Engineer: The starting design is a nanobody against a DUF302 domain-containing protein from Parvularcula.

Target: MKKAIAAALGVALLAACSGDAPGPRPGDVAVEPQALAPRYVTEPSRFDHDETMRRLYEALDQRDLTVFAVIDHAAGAAQAGLELPEATVVIFGSPAFGTPLMQRDPLMAAELPLRAAVYQDKDGQVSVATTSILAMTRAYPALSEESQRLTRIRGNLDAIVREATGRER

Nanobody: QVQLQESGGGLVQAGGSLRLSCAASGTGYRLPVMGWYRQAPGKQREWVAGILDSGSTEYADFVKGRFTISRDNAKNTVFLQMNSLKPEDTAVYYCNRALRLGSEGYDPWGKGTQVTVSS

Predicted complex (target, then binder):
Amino acid sequence: MKKAIAAALGVALLAACSGDAPGPRPGDVAVEPQALAPRYVTEPSRFDHDETMRRLYEALDQRDLTVFAVIDHAAGAAQAGLELPEATVVIFGSPAFGTPLMQRDPLMAAELPLRAAVYQDKDGQVSVATTSILAMTRAYPALSEESQRLTRIRGNLDAIVREATGRER
Amino acid sequence: QVQLQESGGGLVQAGGSLRLSCAASGTGYRLPVMGWYRQAPGKQREWVAGILDSGSTEYADFVKGRFTISRDNAKNTVFLQMNSLKPEDTAVYYCNRALRLGSEGYDPWGKGTQVTVSS
């Protein structure tokens, strides 16, 4: 409980008084807000990025899941001369979990293997995001025949996220 | 706890080859990201090569084409085949788990294995 509010004296945003920031140009991607079902389940971590990553690897190992790729977006940004807070994607899975889903609908090859992102927002908060199995099931009706398997996969992902973030429930 | 032990170092003439091994022990725990690192006297430890559970590999530029990292998951062992060795490859070599390819090892460092390349 606490509510220690930092009264920031923040002052002054520099007003862009003399800026002539251009509006969108012809051909730009138009972005309009829409109410969409979340494609990802996210959970804030009690730990920093590196400790969250270590915990994530332990949770995957305890479940005998293979790590296929680790993508370090912050390192990639730095190589391009850009800045990005820590953002790391772990692509993981197992043929035993993924193959039956692809047998039901081959387009599942575009969704698998599953992934988790460990990332830090502008306020320094680290979070873990994983694929929403509920959203995936709604997008792929042929998977209805695999409902028990998908329920187990969702339970495993929820446990992996809780263990990685320290957010027990 | 995972225990890591490096071996296979030695003295070799320039142009020669060595194969380093990194044996991991501990209760059934696999290491999803493994790296080889080296430290020459008076220098900082630097990443040499990395390998994933899947067998995908990456290499530091200064060893590309000469070194090959591999793993045998059944034996919990990671290898570094070093060919075309140069005197500047002289260093103590270490293996470790990593959070990302190219990042620092996150376990306490072991003793390493000395590689000495004579001209």

With residues numbered sequentially along each chain, how does it sit?

Analyst: These structures and binding effects are computed, and however plausible, none is measured. CDR1 lies against the target's helical Tyr57, Glu58 and Asp61, while CDR2 hydrogen-bonds to its strand at Val67 and Phe68. In CDR3, Leu99 rests on the helix and Arg100 reaches the target's Asp50, Asp72 and Glu86.

Engineer: What comes of changing the binder's tyrosine 29 to lysine, proline 32 to phenylalanine, valine 33 to proline and arginine 100 to lysine?

Analyst: The set is predicted to be damaging, with no reliable pose. Pro32 and Val33 pack against the target's Tyr57, so reshaping them may disturb that fit, but no substitution can be singled out.

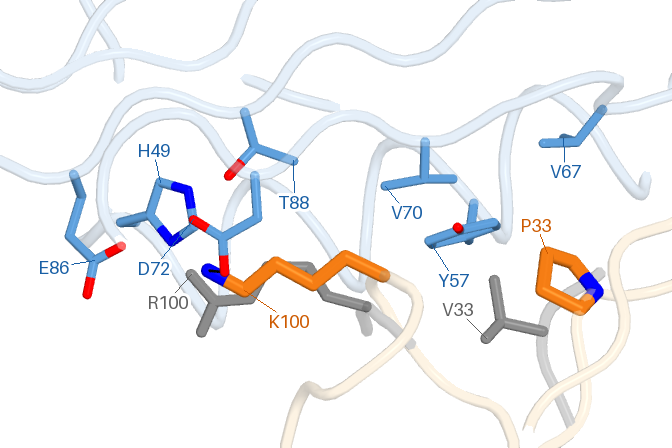
Arginine 100 to lysine and valine 33 to proline near the target's Tyr57, Asp72 and Glu86, with old side chains gray, new ones orange and target residues blue. These views use one predicted model apiece and draw its polar contacts as dashes; a bond that most other predictions lack is treated as absent in the text.

Engineer: And aspartate 53 to asparagine?

Analyst: It is predicted to be tolerated, leaving the running best unchanged. The similarly sized amide keeps the hydrogen bond to the target's Val67 backbone, so the charge seems dispensable. Packing shifts to the target's Thr66.

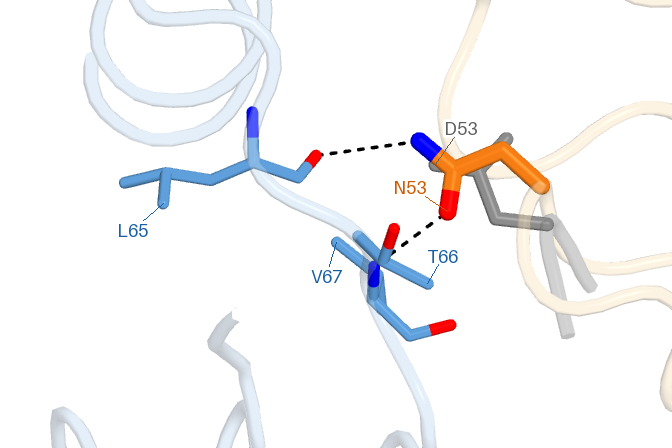
Aspartate 53 to asparagine beside the target's Leu65, Thr66 and Val67.

Engineer: How does tyrosine 29 to phenylalanine fare?

Analyst: This too is predicted to be tolerated, and is not kept. Tyrosine packs against the target's Glu58 and Asp61, whereas phenylalanine only grazes Asp64, suggesting that this packing contributes little.

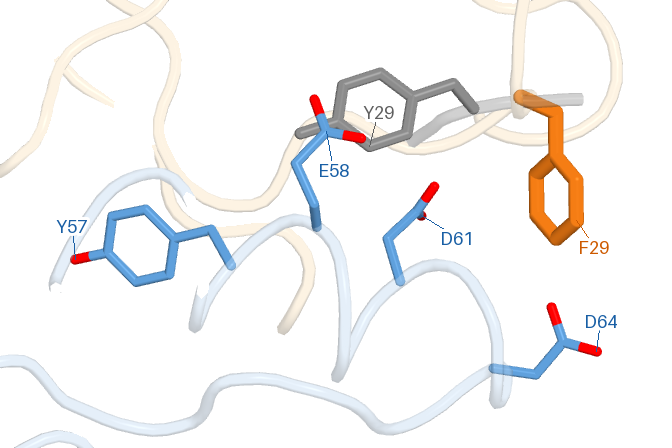
Tyrosine 29 to phenylalanine with the target's Glu58, Asp61 and Asp64.

Engineer: What about serine 54 to isoleucine, serine 56 to tyrosine, alanine 98 to phenylalanine and arginine 100 to histidine?

Analyst: Together they are predicted to be damaging, and the placement becomes uncertain. Three small residues gain bulk beside the target's Phe68 and Tyr57, and short, mostly neutral histidine is unlikely to replace arginine's salt bridges. Either could matter.

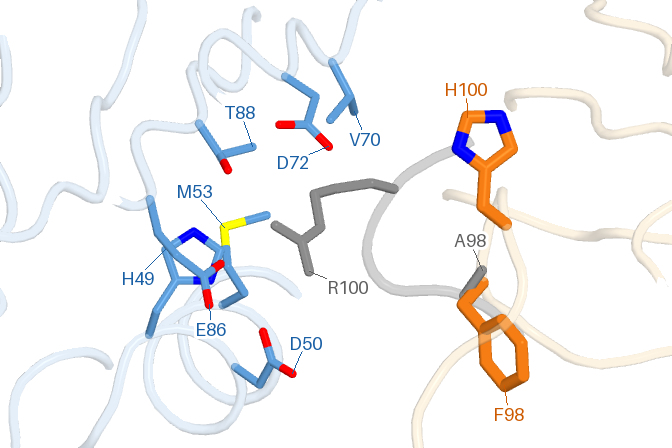
Arginine 100 to histidine and alanine 98 to phenylalanine, overlaid on the earlier pose near the target's Asp50, Asp72 and Glu86.

Engineer: Arginine 30 to isoleucine?

Analyst: That is predicted to be damaging, with no dependable pose. Arg30 forms a salt bridge with the target's Asp64 and a hydrogen bond to its Leu65 backbone. A hydrocarbon side chain can supply neither.

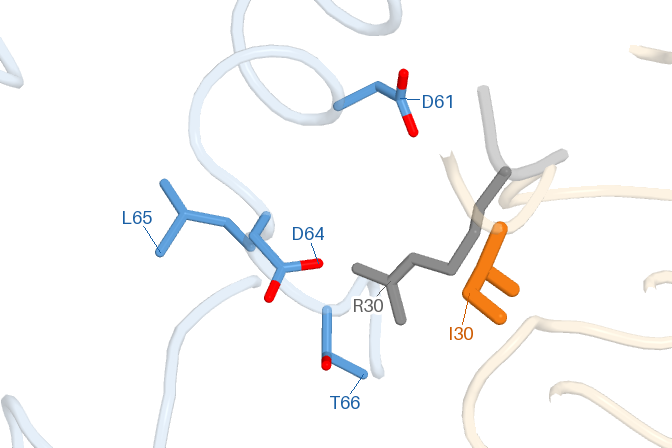
Arginine 30 to isoleucine, overlaid on the earlier pose by the target's Asp61, Asp64 and Leu65.

Engineer: Suppose arginine 30 to isoleucine comes with proline 32 to valine, leucine 52 to phenylalanine and leucine 99 to isoleucine.

Analyst: The combination is predicted to be damaging, again without a clear pose. Ile30 does that alone, so we learn little about the other substitutions, which alter residues packed against the target's Tyr57, Val67 and Ala69.

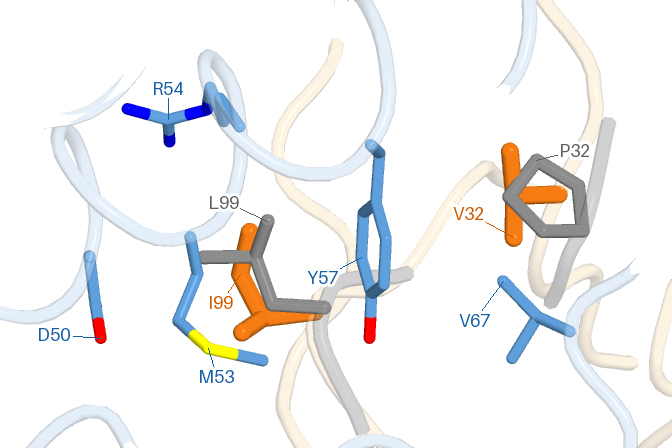
Leucine 99 to isoleucine and proline 32 to valine near the target's Met53, Tyr57 and Val67.

Engineer: What does arginine 100 to serine do?

Analyst: It is predicted to be damaging, and no convincing complex forms. Short, uncharged serine presumably cannot stretch along the target's Val70 and Thr88 or pair with its Asp50, Asp72 and Glu86.

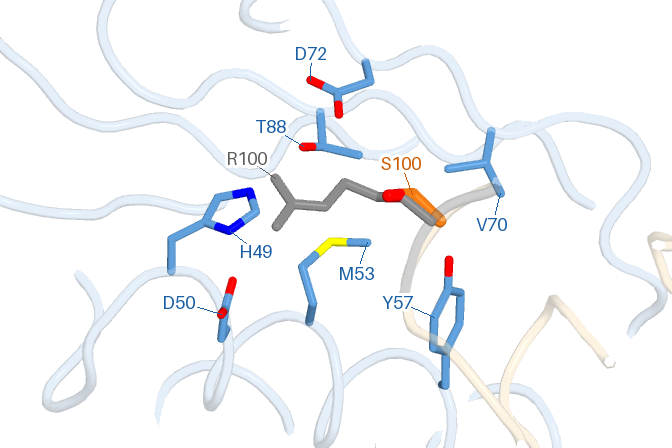
Arginine 100 to serine, overlaid on the earlier pose near the target's Asp50, Val70 and Asp72.

Engineer: And serine 54 to leucine?

Analyst: This substitution is predicted to be damaging, leaving the pose unresolved. Ser54 hydrogen-bonds to the target's backbone at Val67 and Phe68. Leucine lacks the hydroxyl and may be too bulky so near the strand.

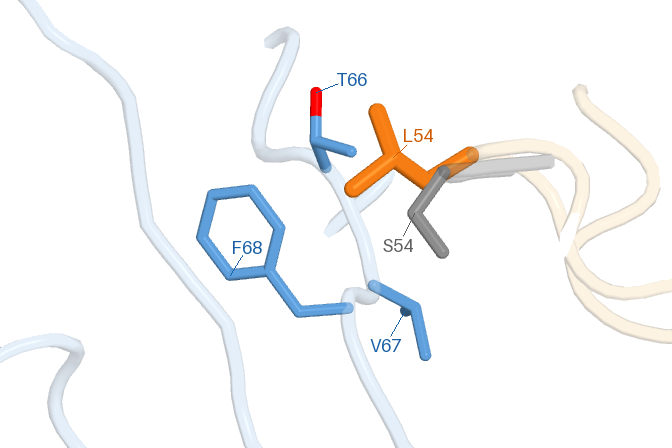
Serine 54 to leucine beside the target's Thr66, Val67 and Phe68.

Engineer: How about aspartate 53 to asparagine, arginine 100 to lysine and leucine 101 to proline?

Analyst: The trio is predicted to be strongly advantageous and becomes the running best. Asn53 hydrogen-bonds to the target's backbone at both Leu65 and Val67. Lys100 keeps the salt bridges to the target's Asp72 and Glu86, though not Asp50. Pro101 packs against the target's Val70, where leucine made no lasting contact, and may stiffen CDR3. Asn53 alone changes little, but the credit cannot be divided further.

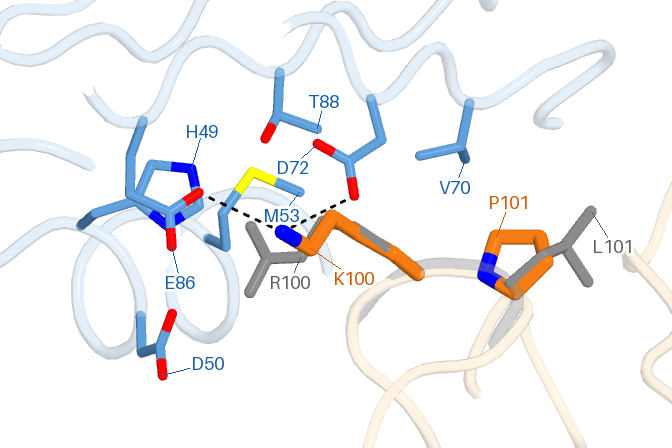
Arginine 100 to lysine and leucine 101 to proline with the target's Val70, Asp72 and Glu86.

Engineer: On that design, what does leucine 31 to tyrosine do?

Analyst: It is predicted to be damaging. Leu31 has no stable contact, and tyrosine merely brushes the target's Asp61, while the binder's Tyr29 stops packing against the target's Glu58. The ring may unsettle CDR1 for little return.

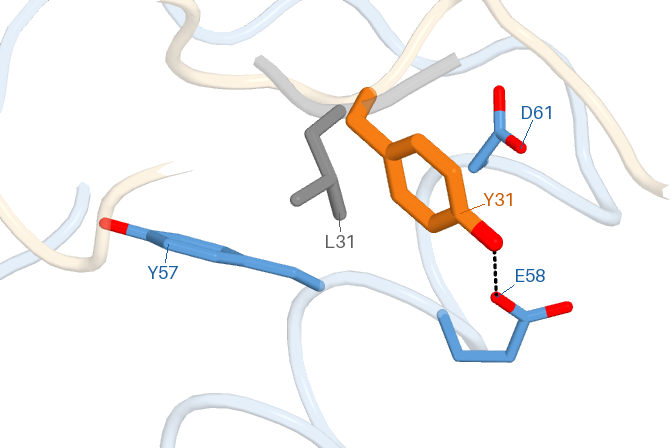
Leucine 31 to tyrosine near the target's Tyr57, Glu58 and Asp61.

Engineer: Then tyrosine 29 to phenylalanine, serine 56 to aspartate, alanine 98 to isoleucine and leucine 99 to glycine?

Analyst: This set is predicted to be severely damaging, with no trustworthy pose. Glycine removes the side chain lying across the target's Asp50, Met53, Arg54 and Tyr57. That is a likely cause, though not an isolated one.

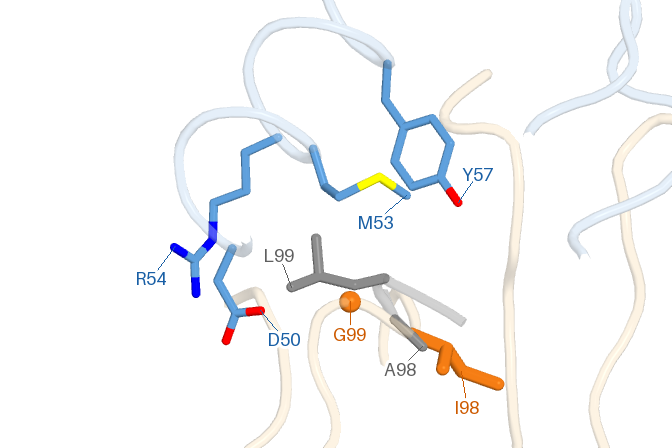
Leucine 99 to glycine and alanine 98 to isoleucine, overlaid on the earlier pose by the target's Met53, Arg54 and Tyr57.

Engineer: What of leucine 31 to tyrosine with valine 33 to leucine, serine 56 to alanine and the binder's glutamate 58 to glutamine?

Analyst: The group is predicted to be advantageous and becomes the running best. Tyr31 now packs against the target's Tyr57, while Leu33 only skims it. Ala56 still grazes the target's Phe68, Gln58 makes no steady contact, and Arg30 loses its bonds to the target's Asp61 and Asp64. Since Tyr31 alone is unfavorable, its neighbors probably matter, but the contacts do not fully explain the gain.

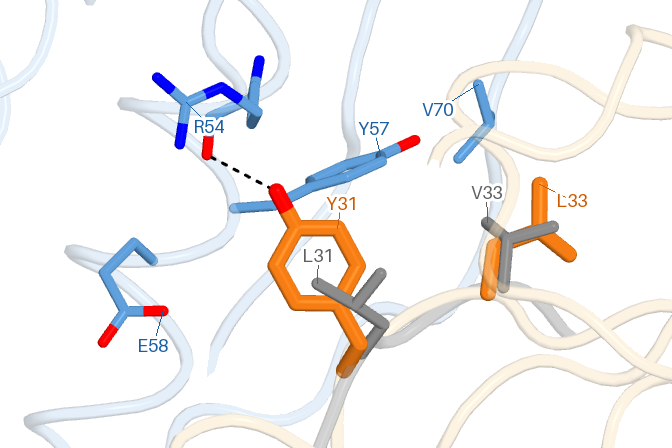
Leucine 31 to tyrosine and valine 33 to leucine around the target's Tyr57 and Val70.

Engineer: What follows from tyrosine 31 to isoleucine, leucine 33 to isoleucine, lysine 100 to glycine and glutamate 104 to serine?

Analyst: Heavy damage is predicted, and no credible pose emerges. The ring against the target's Tyr57 goes, as does the charge facing its Asp72 and Glu86. The latter echoes the Ser100 trial, although these substitutions are not separated.

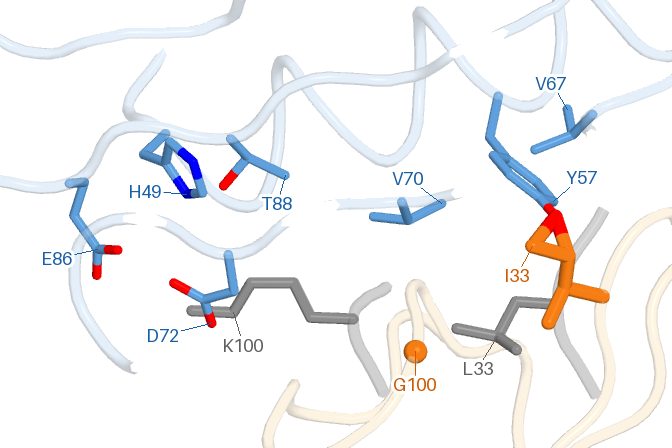
Lysine 100 to glycine and leucine 33 to isoleucine near the target's Tyr57, Asp72 and Glu86.

Engineer: Tyrosine 29 to serine?

Analyst: It is predicted to be advantageous, giving a new running best. Tyr29 has no steady contact by now, and serine only brushes the target's Asp61. However, the backbones of Arg30 and Tyr31 gain hydrogen bonds to that aspartate, and the binder's Arg97 gains a salt bridge with the target's Glu58. Shedding the ring may let CDR1 settle closer.

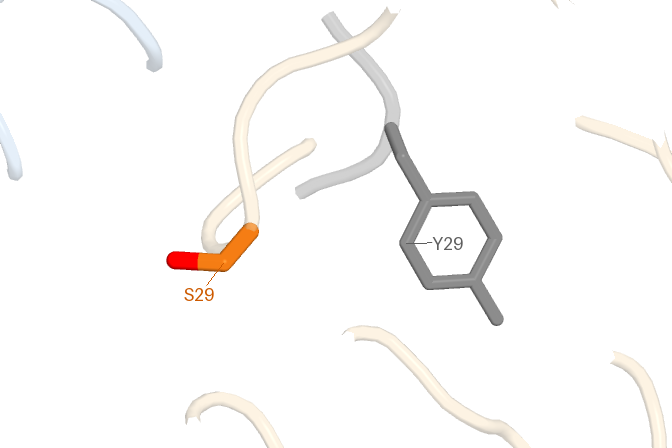
Tyrosine 29 to serine, with the old binder overlaid on the new pose and no target residue close enough to draw.

Engineer: And tyrosine 31 to leucine, leucine 33 to isoleucine and proline 101 to phenylalanine?

Analyst: These are predicted to be damaging. Leu31 still meets the target's Tyr57 but loses Asp61. Ile33 reaches the target's Val70, yet Phe101 hardly touches it, and Asn53 loses the target's Leu65 and Thr66. The cost may be spread across the loops.

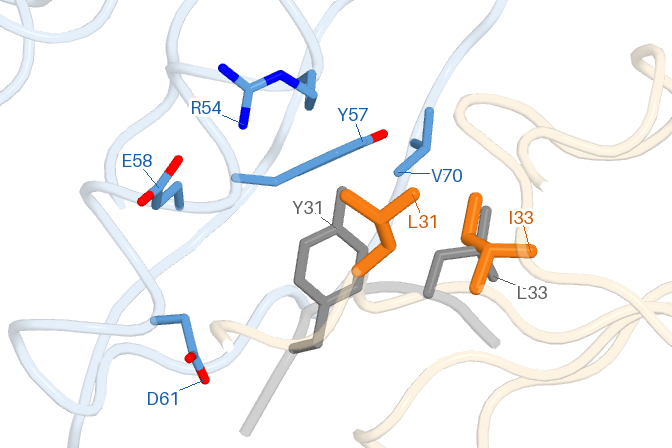
Tyrosine 31 to leucine and leucine 33 to isoleucine near the target's Tyr57, Asp61 and Val70.

Engineer: What about tyrosine 31 to tryptophan, serine 54 to threonine and leucine 99 to methionine?

Analyst: The trial is predicted to be severely damaging. Trp31 trades the target's Asp61 for Arg54, Thr54 loses the hydrogen bond to its Val67, and Met99 no longer packs against its Asp50. Despite some new contacts elsewhere, these similar residues seem to fit less well, with no single culprit established.

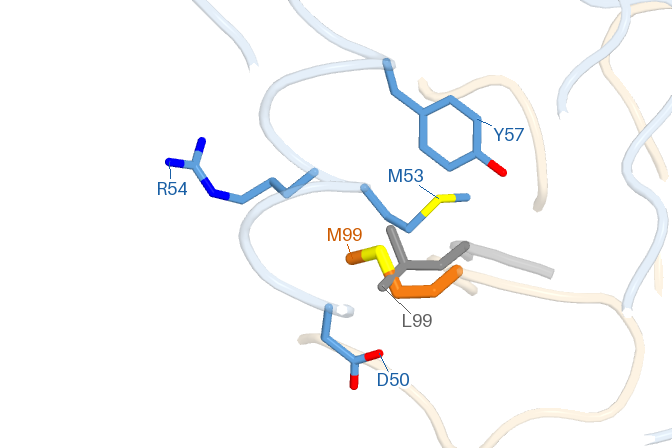
Leucine 99 to methionine against the target's Asp50, Met53, Arg54 and Tyr57.

Engineer: Which design is best overall?

Analyst: The one carrying Ser29, Tyr31, Leu33, Asn53, Ala56, Gln58, Lys100 and Pro101. It is predicted to be far better than the start, with a confidently modelled interface.

Final design: QVQLQESGGGLVQAGGSLRLSCAASGTGSRYPLMGWYRQAPGKQREWVAGILNSGATQYADFVKGRFTISRDNAKNTVFLQMNSLKPEDTAVYYCNRALKPGSEGYDPWGKGTQVTVSS

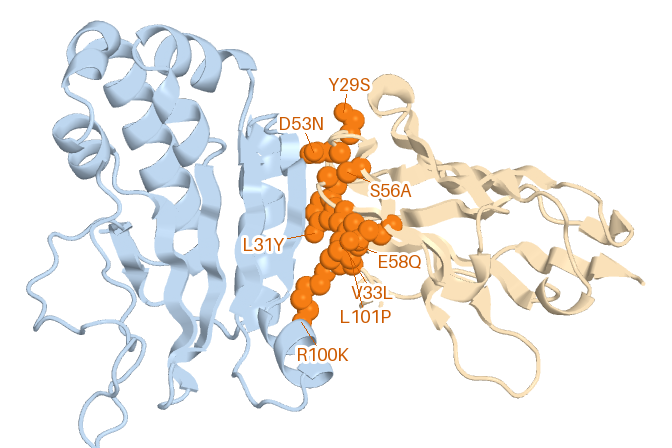
The final complex, with the target pale blue, the binder pale orange and side chains that differ from the start as orange spheres.

Engineer: So what does this target want from a binder?

Analyst: The predictions favor a long, positive side chain at binder position 100, facing the target's Asp72 and Glu86, flanked by Leu99 on the helix and Pro101 on the target's Val70. Along the strand, they favor Leu52 for packing, with Asn53 and a small Ser54 for backbone hydrogen bonds. In CDR1 they favor a small residue at 29, Arg30 for polar contacts, and Tyr31 and Pro32 against the target's Tyr57, with Tyr31 helpful only alongside other changes. They argue against a hydrophobic residue at 30, bulk at 54, a short uncharged residue at 100 and, less certainly, replacing Leu99.